Designing a minibinder for a Sulfobacillus acetyltransferase

The site on this GCN5-related N-acetyltransferase from Sulfobacillus poses a problem of mixed chemistry. Tryptophans and leucines lie among arginines, polar side chains and loop backbone, so a binder has to cover greasy surface without stranding polar groups that would otherwise bond to water.

The target sequence is: MHLMDHGPYRRLRRLEPGDVARLMEWDNDPEIYQLTGKKFSYELDPKRWWLSLHEDNRRLALGIVNDQQELIGDVELEHITWRAREAELRVSIGDKRYWNQGMGGEAVSEMLMIAFGPLGLEKIYLRVRHDNPRAIRVYQKVGFQPVGRLKATGHLAGMADLILMEVTPKTYQPWKVRAASALWFRTPVS

The starting binder, a helical protein of 66 residues, is: MTPEEIVKNMPPEQAFRRIMSLLIAGDDKEFLKKLLEAFRKIAPPDLQKKADEYIKELEKEIEEEQ

Predicted structure:
């Protein structure tokens, strides 16, 4: 039964209770919070955090791993509406050594396979800071398209406008990390 | 909530998608088996077949862990 372990992924694994402390540490890192625009509660109890994943039927979280299968971040679907078949996606590479190496895009692509395949969702959306062109480019590569802009009327210091982006099974594009690596490696002169 | 309460609270297609999410997250395998058994009682034939396949797989995994 490959569904459980599952989908054609190399970046995702199931979270375990032992991962929670690390994920919470990353979520409270000011640099990571700045990029994601979200800080989970500083009162978030690891035990309650873990229980919310298993008791909340509107949430699915998976761990992101490096090639050595070490946890480097997480990807989540939140606010899942099973009736409308929609959800919000969040991704975070907490281990800064792995920033800008394509692993976030790969993880998003694999979560979208899960979302559109076994979960039968029909639209995934996210919010991204307008001044984060690298993230926007990553999301566009996997098929997200901008559909709106949310003005910062915010009460949070330093807020940028947010770009609302959506992806559907029709616009989804699998992440192509191997092809990019192969092309820079060399092109035969013949 | 009991397995029966979970599967009864929504149409079978929605309940199945929720069960798939729990299977992916790696919830308690014995609980998931009971959930699928409750679901198959109310599911249309196509989903009954899928539920039976997942129940078989869970039984194998539970047995292998013992």

At the outset, the binder's second helix supplies most of the interface, lying against target Trp82 and a patch of leucines. Each design is compared with the parent, meaning the best design up to that point. The structures are models, and every effect on binding described here comes from a calculation on the interface, with nothing measured at the bench.

1. With R18L, in the second helix, predicted binding is much weaker. The parent's Arg18 rests against target Asn57 and Trp82, while the mutant cannot be placed reliably on the target. Leucine has less reach and no polar tip, which may matter beside an asparagine in this version of the interface. The parent stays.

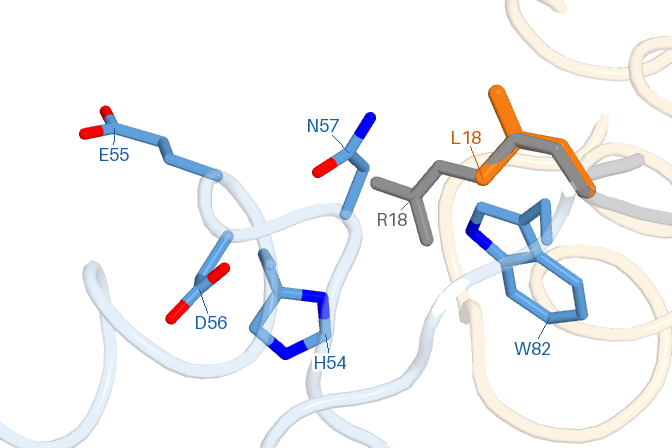
R18L is overlaid on the parent's pose near target His54, Asp56, Asn57 and Trp82, with the old side chain gray, the new one orange and target residues blue. Each close-up shows one of several predicted models, with close polar atoms joined by dashes; the text counts only contacts that most of the models share.

2. R17L, one residue earlier, makes predicted binding much weaker. Binder Arg17 lies against target Trp82, Arg85, Leu119 and Gly120, and its replacement leaves no dependable model of the complex. Removing a positive charge near target Arg85 might seem helpful, but the long arginine's fit is apparently worth more than any repulsion it brings. Arg17 is retained.

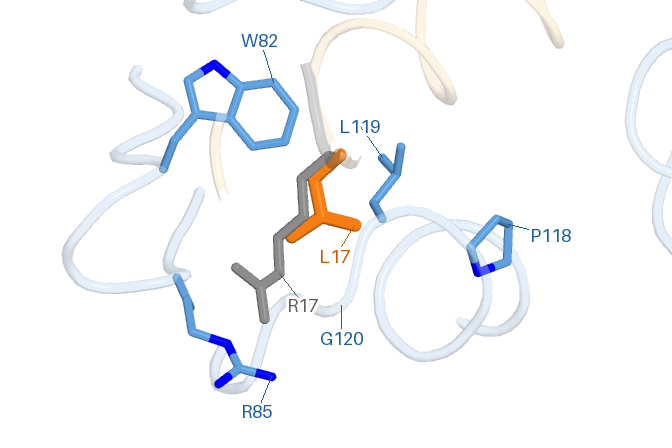
R17L is overlaid on the parent's pose beside target Trp82, Arg85, Pro118, Leu119 and Gly120.

3. Q14K, near the start of the same helix, gives far weaker predicted binding and is dropped. Binder Gln14 contacts target Trp82 and Arg83. Lysine could bring an unwelcome positive charge toward that arginine, though this is only an inference because the mutant's placement is uncertain.

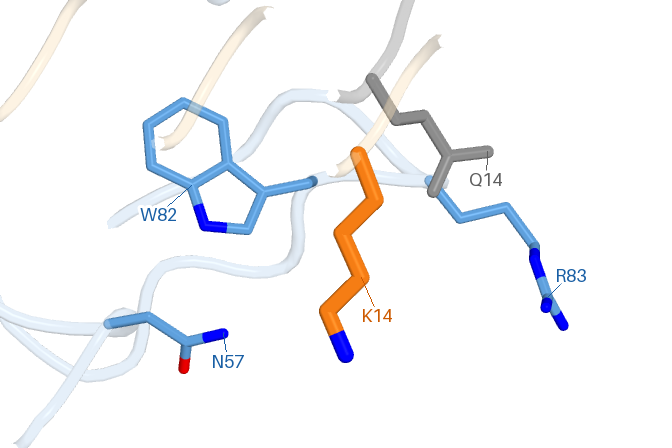
Q14K is shown with target Asn57, Trp82 and Arg83.

4. This design pairs S21I in the second helix with Y54F in the fourth, and predicted binding is weaker. In the parent, Ser21 meets target Trp82 and Tyr54 meets target Leu3. Both mutations remove a hydroxyl, and isoleucine adds a branch close to the backbone. With no trustworthy new contacts and neither change tested alone, the loss cannot be assigned. Neither is kept.

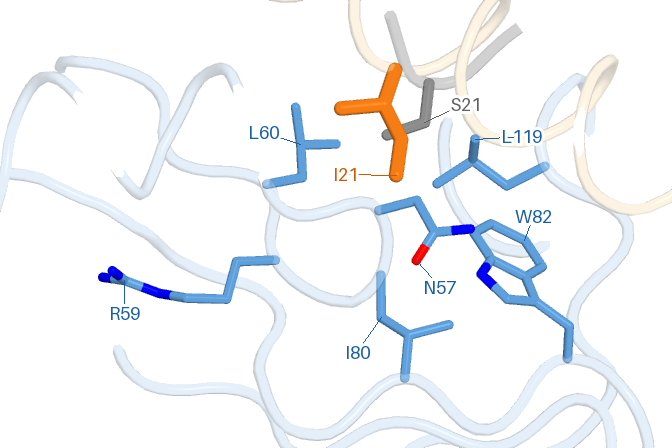
S21I is shown among target Asn57, Arg59, Leu60, Ile80, Trp82 and Leu119.

5. Q14Y and M20L in the second helix, together with G26A in the following loop, weaken predicted binding. The parent's Gln14 sits against target Trp82 and Arg83, its Met20 grazes target Pro118 and Leu119, and its Gly26 only brushes target Arg14. The mutant has no well-defined bound position, so contacts cannot say which change hurts. All three are set aside.

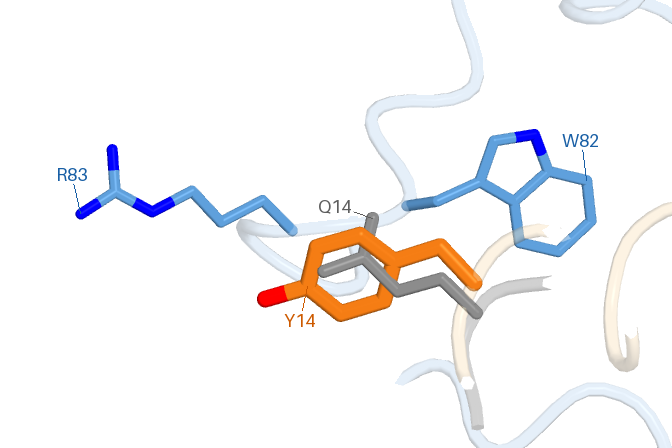
Q14Y is shown beside target Trp82 and Arg83.

6. S21L on its own leaves predicted binding weaker, and the serine stays. Binder Ser21 touches target Trp82, seemingly a natural partner for leucine, yet the model no longer settles on a convincing complex. Added hydrophobic bulk here is evidently not enough in this parent.

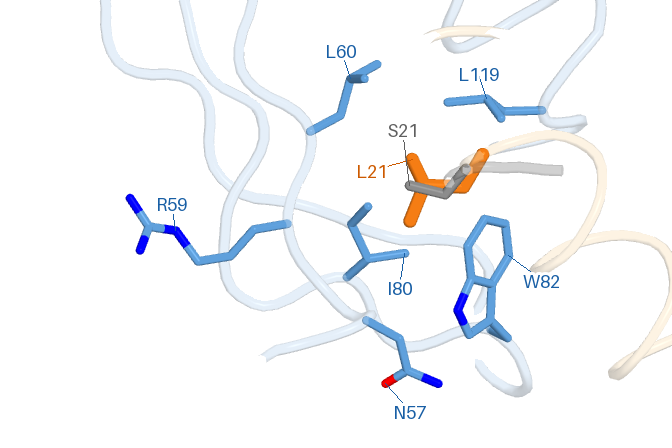
S21L is shown with target Asn57, Arg59, Leu60, Ile80, Trp82 and Leu119.

7. With G26F, in the loop after the second helix, predicted binding is stronger. Glycine offered only a glancing contact with target Arg14, whereas the new ring nestles against target Trp50, Leu53 and His54. Binder Asp27 also gains a salt bridge to target Arg14. Covering this largely aromatic patch, with a charge pair alongside, plausibly gives the binder an anchor beyond its helix. This design becomes the parent.

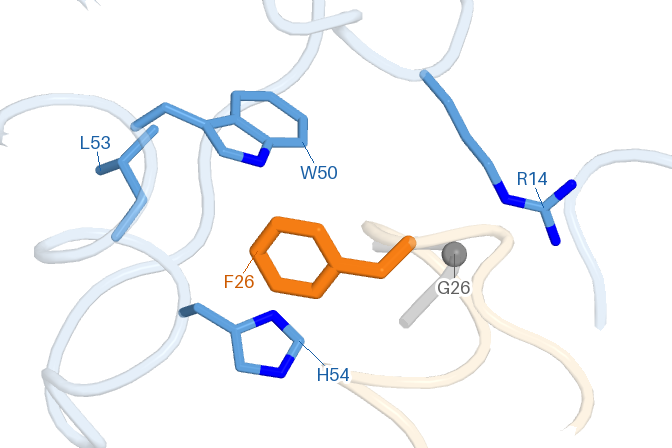
G26F is shown with target Arg14, Trp50, Leu53 and His54.

8. S21M yields weaker predicted binding and is not carried forward. Where serine met only target Trp82, methionine also reaches Asn57, Leu60 and Leu119. Meanwhile binder Gln14 loses target Arg83, and binder Ile24 loses target Leu119. In this parent, the larger side chain may win its contacts at its neighbours' expense.

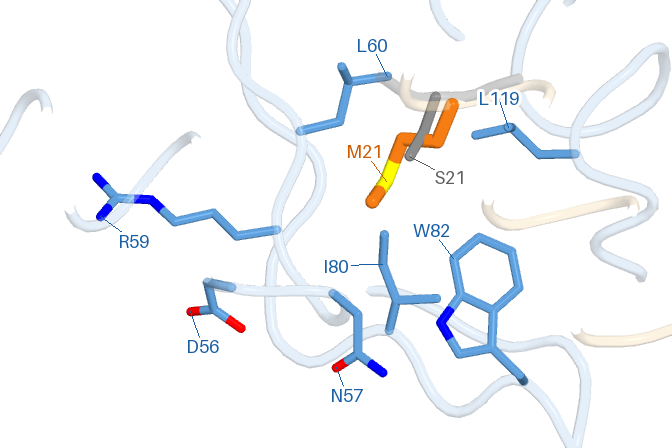
S21M is shown among target Asn57, Arg59, Leu60, Trp82 and Leu119.

9. M20Q, F26E and the fourth-helix mutation E57D together make predicted binding much weaker. Binder Met20 had only marginal contact and binder Glu57 no persistent partner, whereas Phe26 covered target Trp50, Leu53 and His54. Trading that ring for a carboxylate, which is costly to take out of water, is the likeliest cause. Still, the changes come together and the mutant's geometry is unresolved. The parent stands.

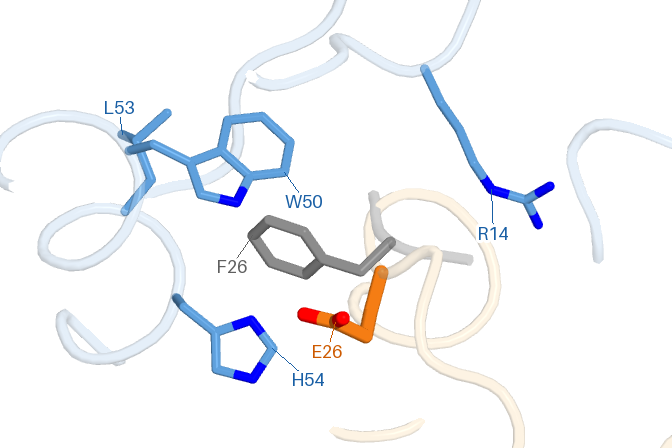
F26E is overlaid on the parent's pose near target Arg14, Trp50, Leu53 and His54.

10. R18L, M20L and L22Y arrive together in the second helix, and predicted binding is stronger. Binder Leu18 keeps contact with target Asn57 and Trp82 but gives up the hydrogen bonds that Arg18 makes in this parent to the backbone of target His54 and Asp56. Binder Tyr22 now bonds to that His54 backbone and leans on Asn57, where Leu22 hardly reached the target. Binder Leu20 sits more firmly on target Pro118, and binder Arg17 gains a hydrogen bond to that proline's backbone, although binder Ile24 loses target Leu119. R18L alone was very costly in the first design, so perhaps Tyr22 takes over its polar role, or the Phe26 anchor makes the change tolerable. All three mutations pass into the new parent, with no single one earning the credit.

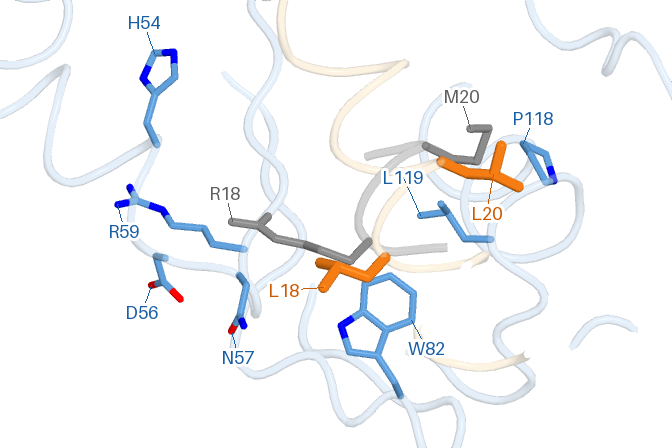
R18L and M20L are shown with target His54, Asp56, Asn57, Trp82, Pro118 and Leu119.

11. K50S, in the fourth helix, leaves predicted binding essentially unchanged. The lysine skims target Val189, while the serine rests on target Pro188. This exchange near the end of the target chain appears to count for little, and the parent keeps Lys50.

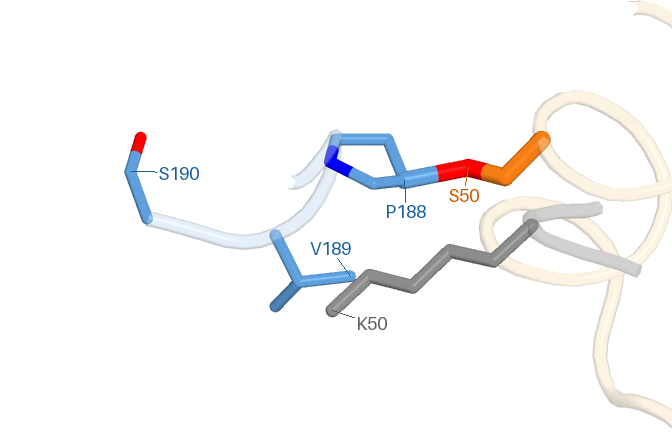
K50S is shown beside target Pro188, Val189 and Ser190.

12. After Q14D, predicted binding is about the same. Aspartate holds on to target Trp82 but loses Arg83, forming no salt bridge despite its opposite charge. Binder Met10 picks up target Trp82, while binder Arg17 loses its bond to the backbone of target Pro118. The gains and losses may cancel, and Gln14 remains.

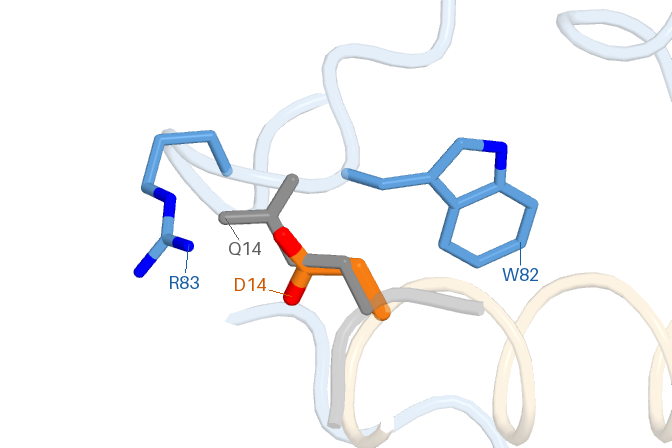
Q14D is shown next to target Trp82 and Arg83.

13. Y22K strengthens predicted binding. Lysine preserves the tyrosine's hydrogen bond to the backbone of target His54 and its contact with target Asn57, and adds a hydrogen bond to that asparagine. A flexible chain ending in an amino group probably suits these oxygen acceptors better than a rigid phenol does. Binder Ile24 loses touch with target Met4, but Lys22 goes forward in the new parent.

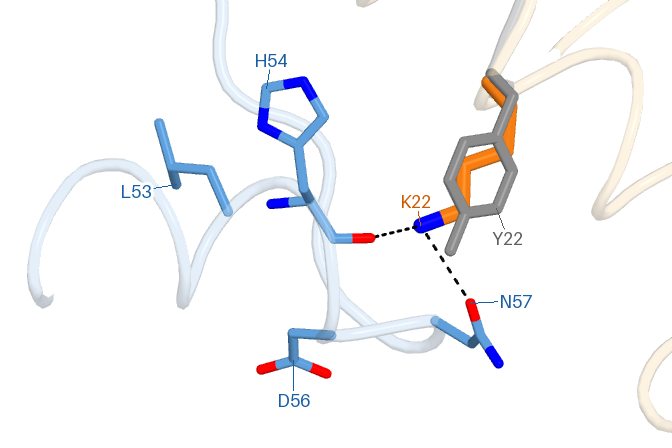
Y22K is shown with target Leu53, His54, Asp56 and Asn57.

14. When N9G in the first helix accompanies S21M, predicted binding is stronger, and both are kept. Binder position 9 has no lasting target contact before or after. Binder Met21 extends the serine's contacts with target Trp82 and Leu119 to Asn57, Arg59 and Leu60. Binder Ile24 regains target Met4, and binder Tyr54 and Glu57 meet target Met1. Unlike in the eighth design, no neighbouring contact is lost. The remodelled helix may now accommodate methionine, although an indirect effect of Gly9 cannot be excluded.

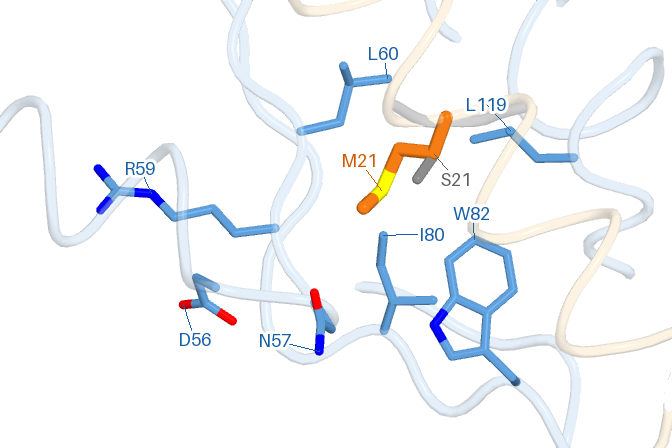
S21M is shown with target Asp56, Asn57, Arg59, Leu60, Ile80, Trp82 and Leu119.

15. Combining Q14D with M21I makes predicted binding far weaker, and neither is kept. Binder Ile21 still meets target Leu60, Trp82 and Leu119 but no longer reaches Asn57 or Arg59, and binder Asp14 loses target Arg83. Binder Leu18 comes away from target Trp82, and binder Lys22 no longer lies against target Asn57. Binder Arg17 shifts its hydrogen bond from the backbone of target Pro118 to that of Leu119, and comes close to the like-charged target Arg85. Since Q14D alone was neutral in an earlier parent, suspicion falls on the shorter, branched isoleucine or on the combination.

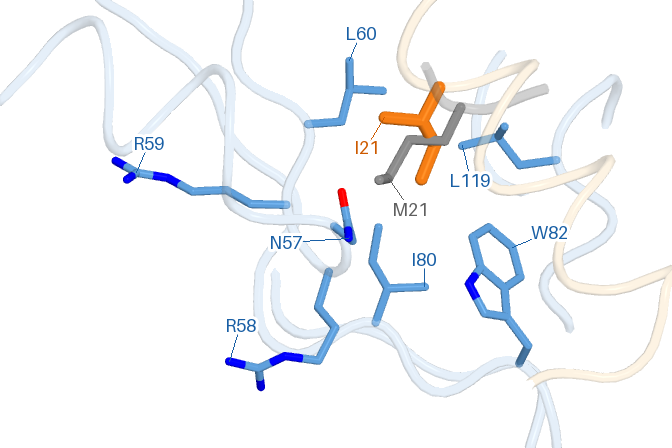
M21I is shown among target Asn57, Arg59, Leu60, Trp82 and Leu119.

The best design overall is the fourteenth, with a confidently modelled interface and far stronger predicted binding than the start. It carries N9G, R18L, M20L, S21M, L22K and G26F, and its sequence is: MTPEEIVKGMPPEQAFRLILMKLIAFDDKEFLKKLLEAFRKIAPPDLQKKADEYIKELEKEIEEEQ

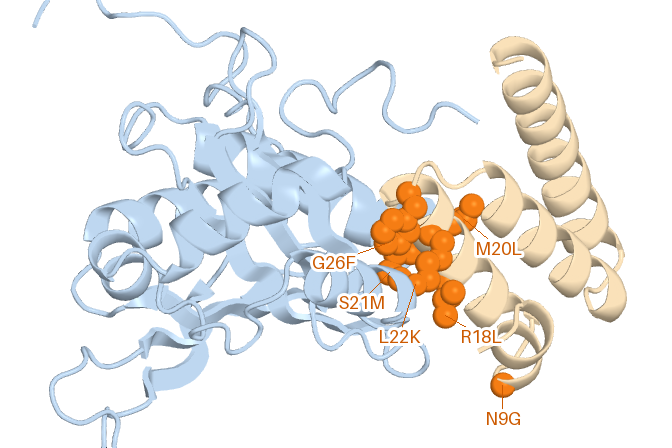
The whole final complex is shown with the target pale blue, the binder pale orange and the side chains that differ from the start as orange spheres.

The predictions favor a helix laid across target Trp82, followed by a loop that grips the neighbouring surface. In that loop, binder position 26 is well served by an aromatic ring against target Trp50, Leu53 and His54, and position 27 by an acid paired with target Arg14. The same arginine bonds to the binder's backbone at positions 23, 24 and 26, while binder Ile24 supplies hydrophobic contact with target Leu62, Ile114 and Pro118.

Along the helix, the models prefer arginine at 17 and a flexible hydrogen-bond donor such as lysine at 22, both reaching target backbone. Leucines at 18 and 20 and a long, unbranched methionine at 21 complete that face, but they are favored only in combination with other mutations. Position 14 accepts glutamine or, in one setting, aspartate. The predictions argue against lysine at 14, leucine at 17 and, less cleanly, branched side chains at 21 and an acid at 26. They also favor retesting a mutation once its surroundings change, since R18L and S21M each weaken predicted binding alone yet both belong to the best design.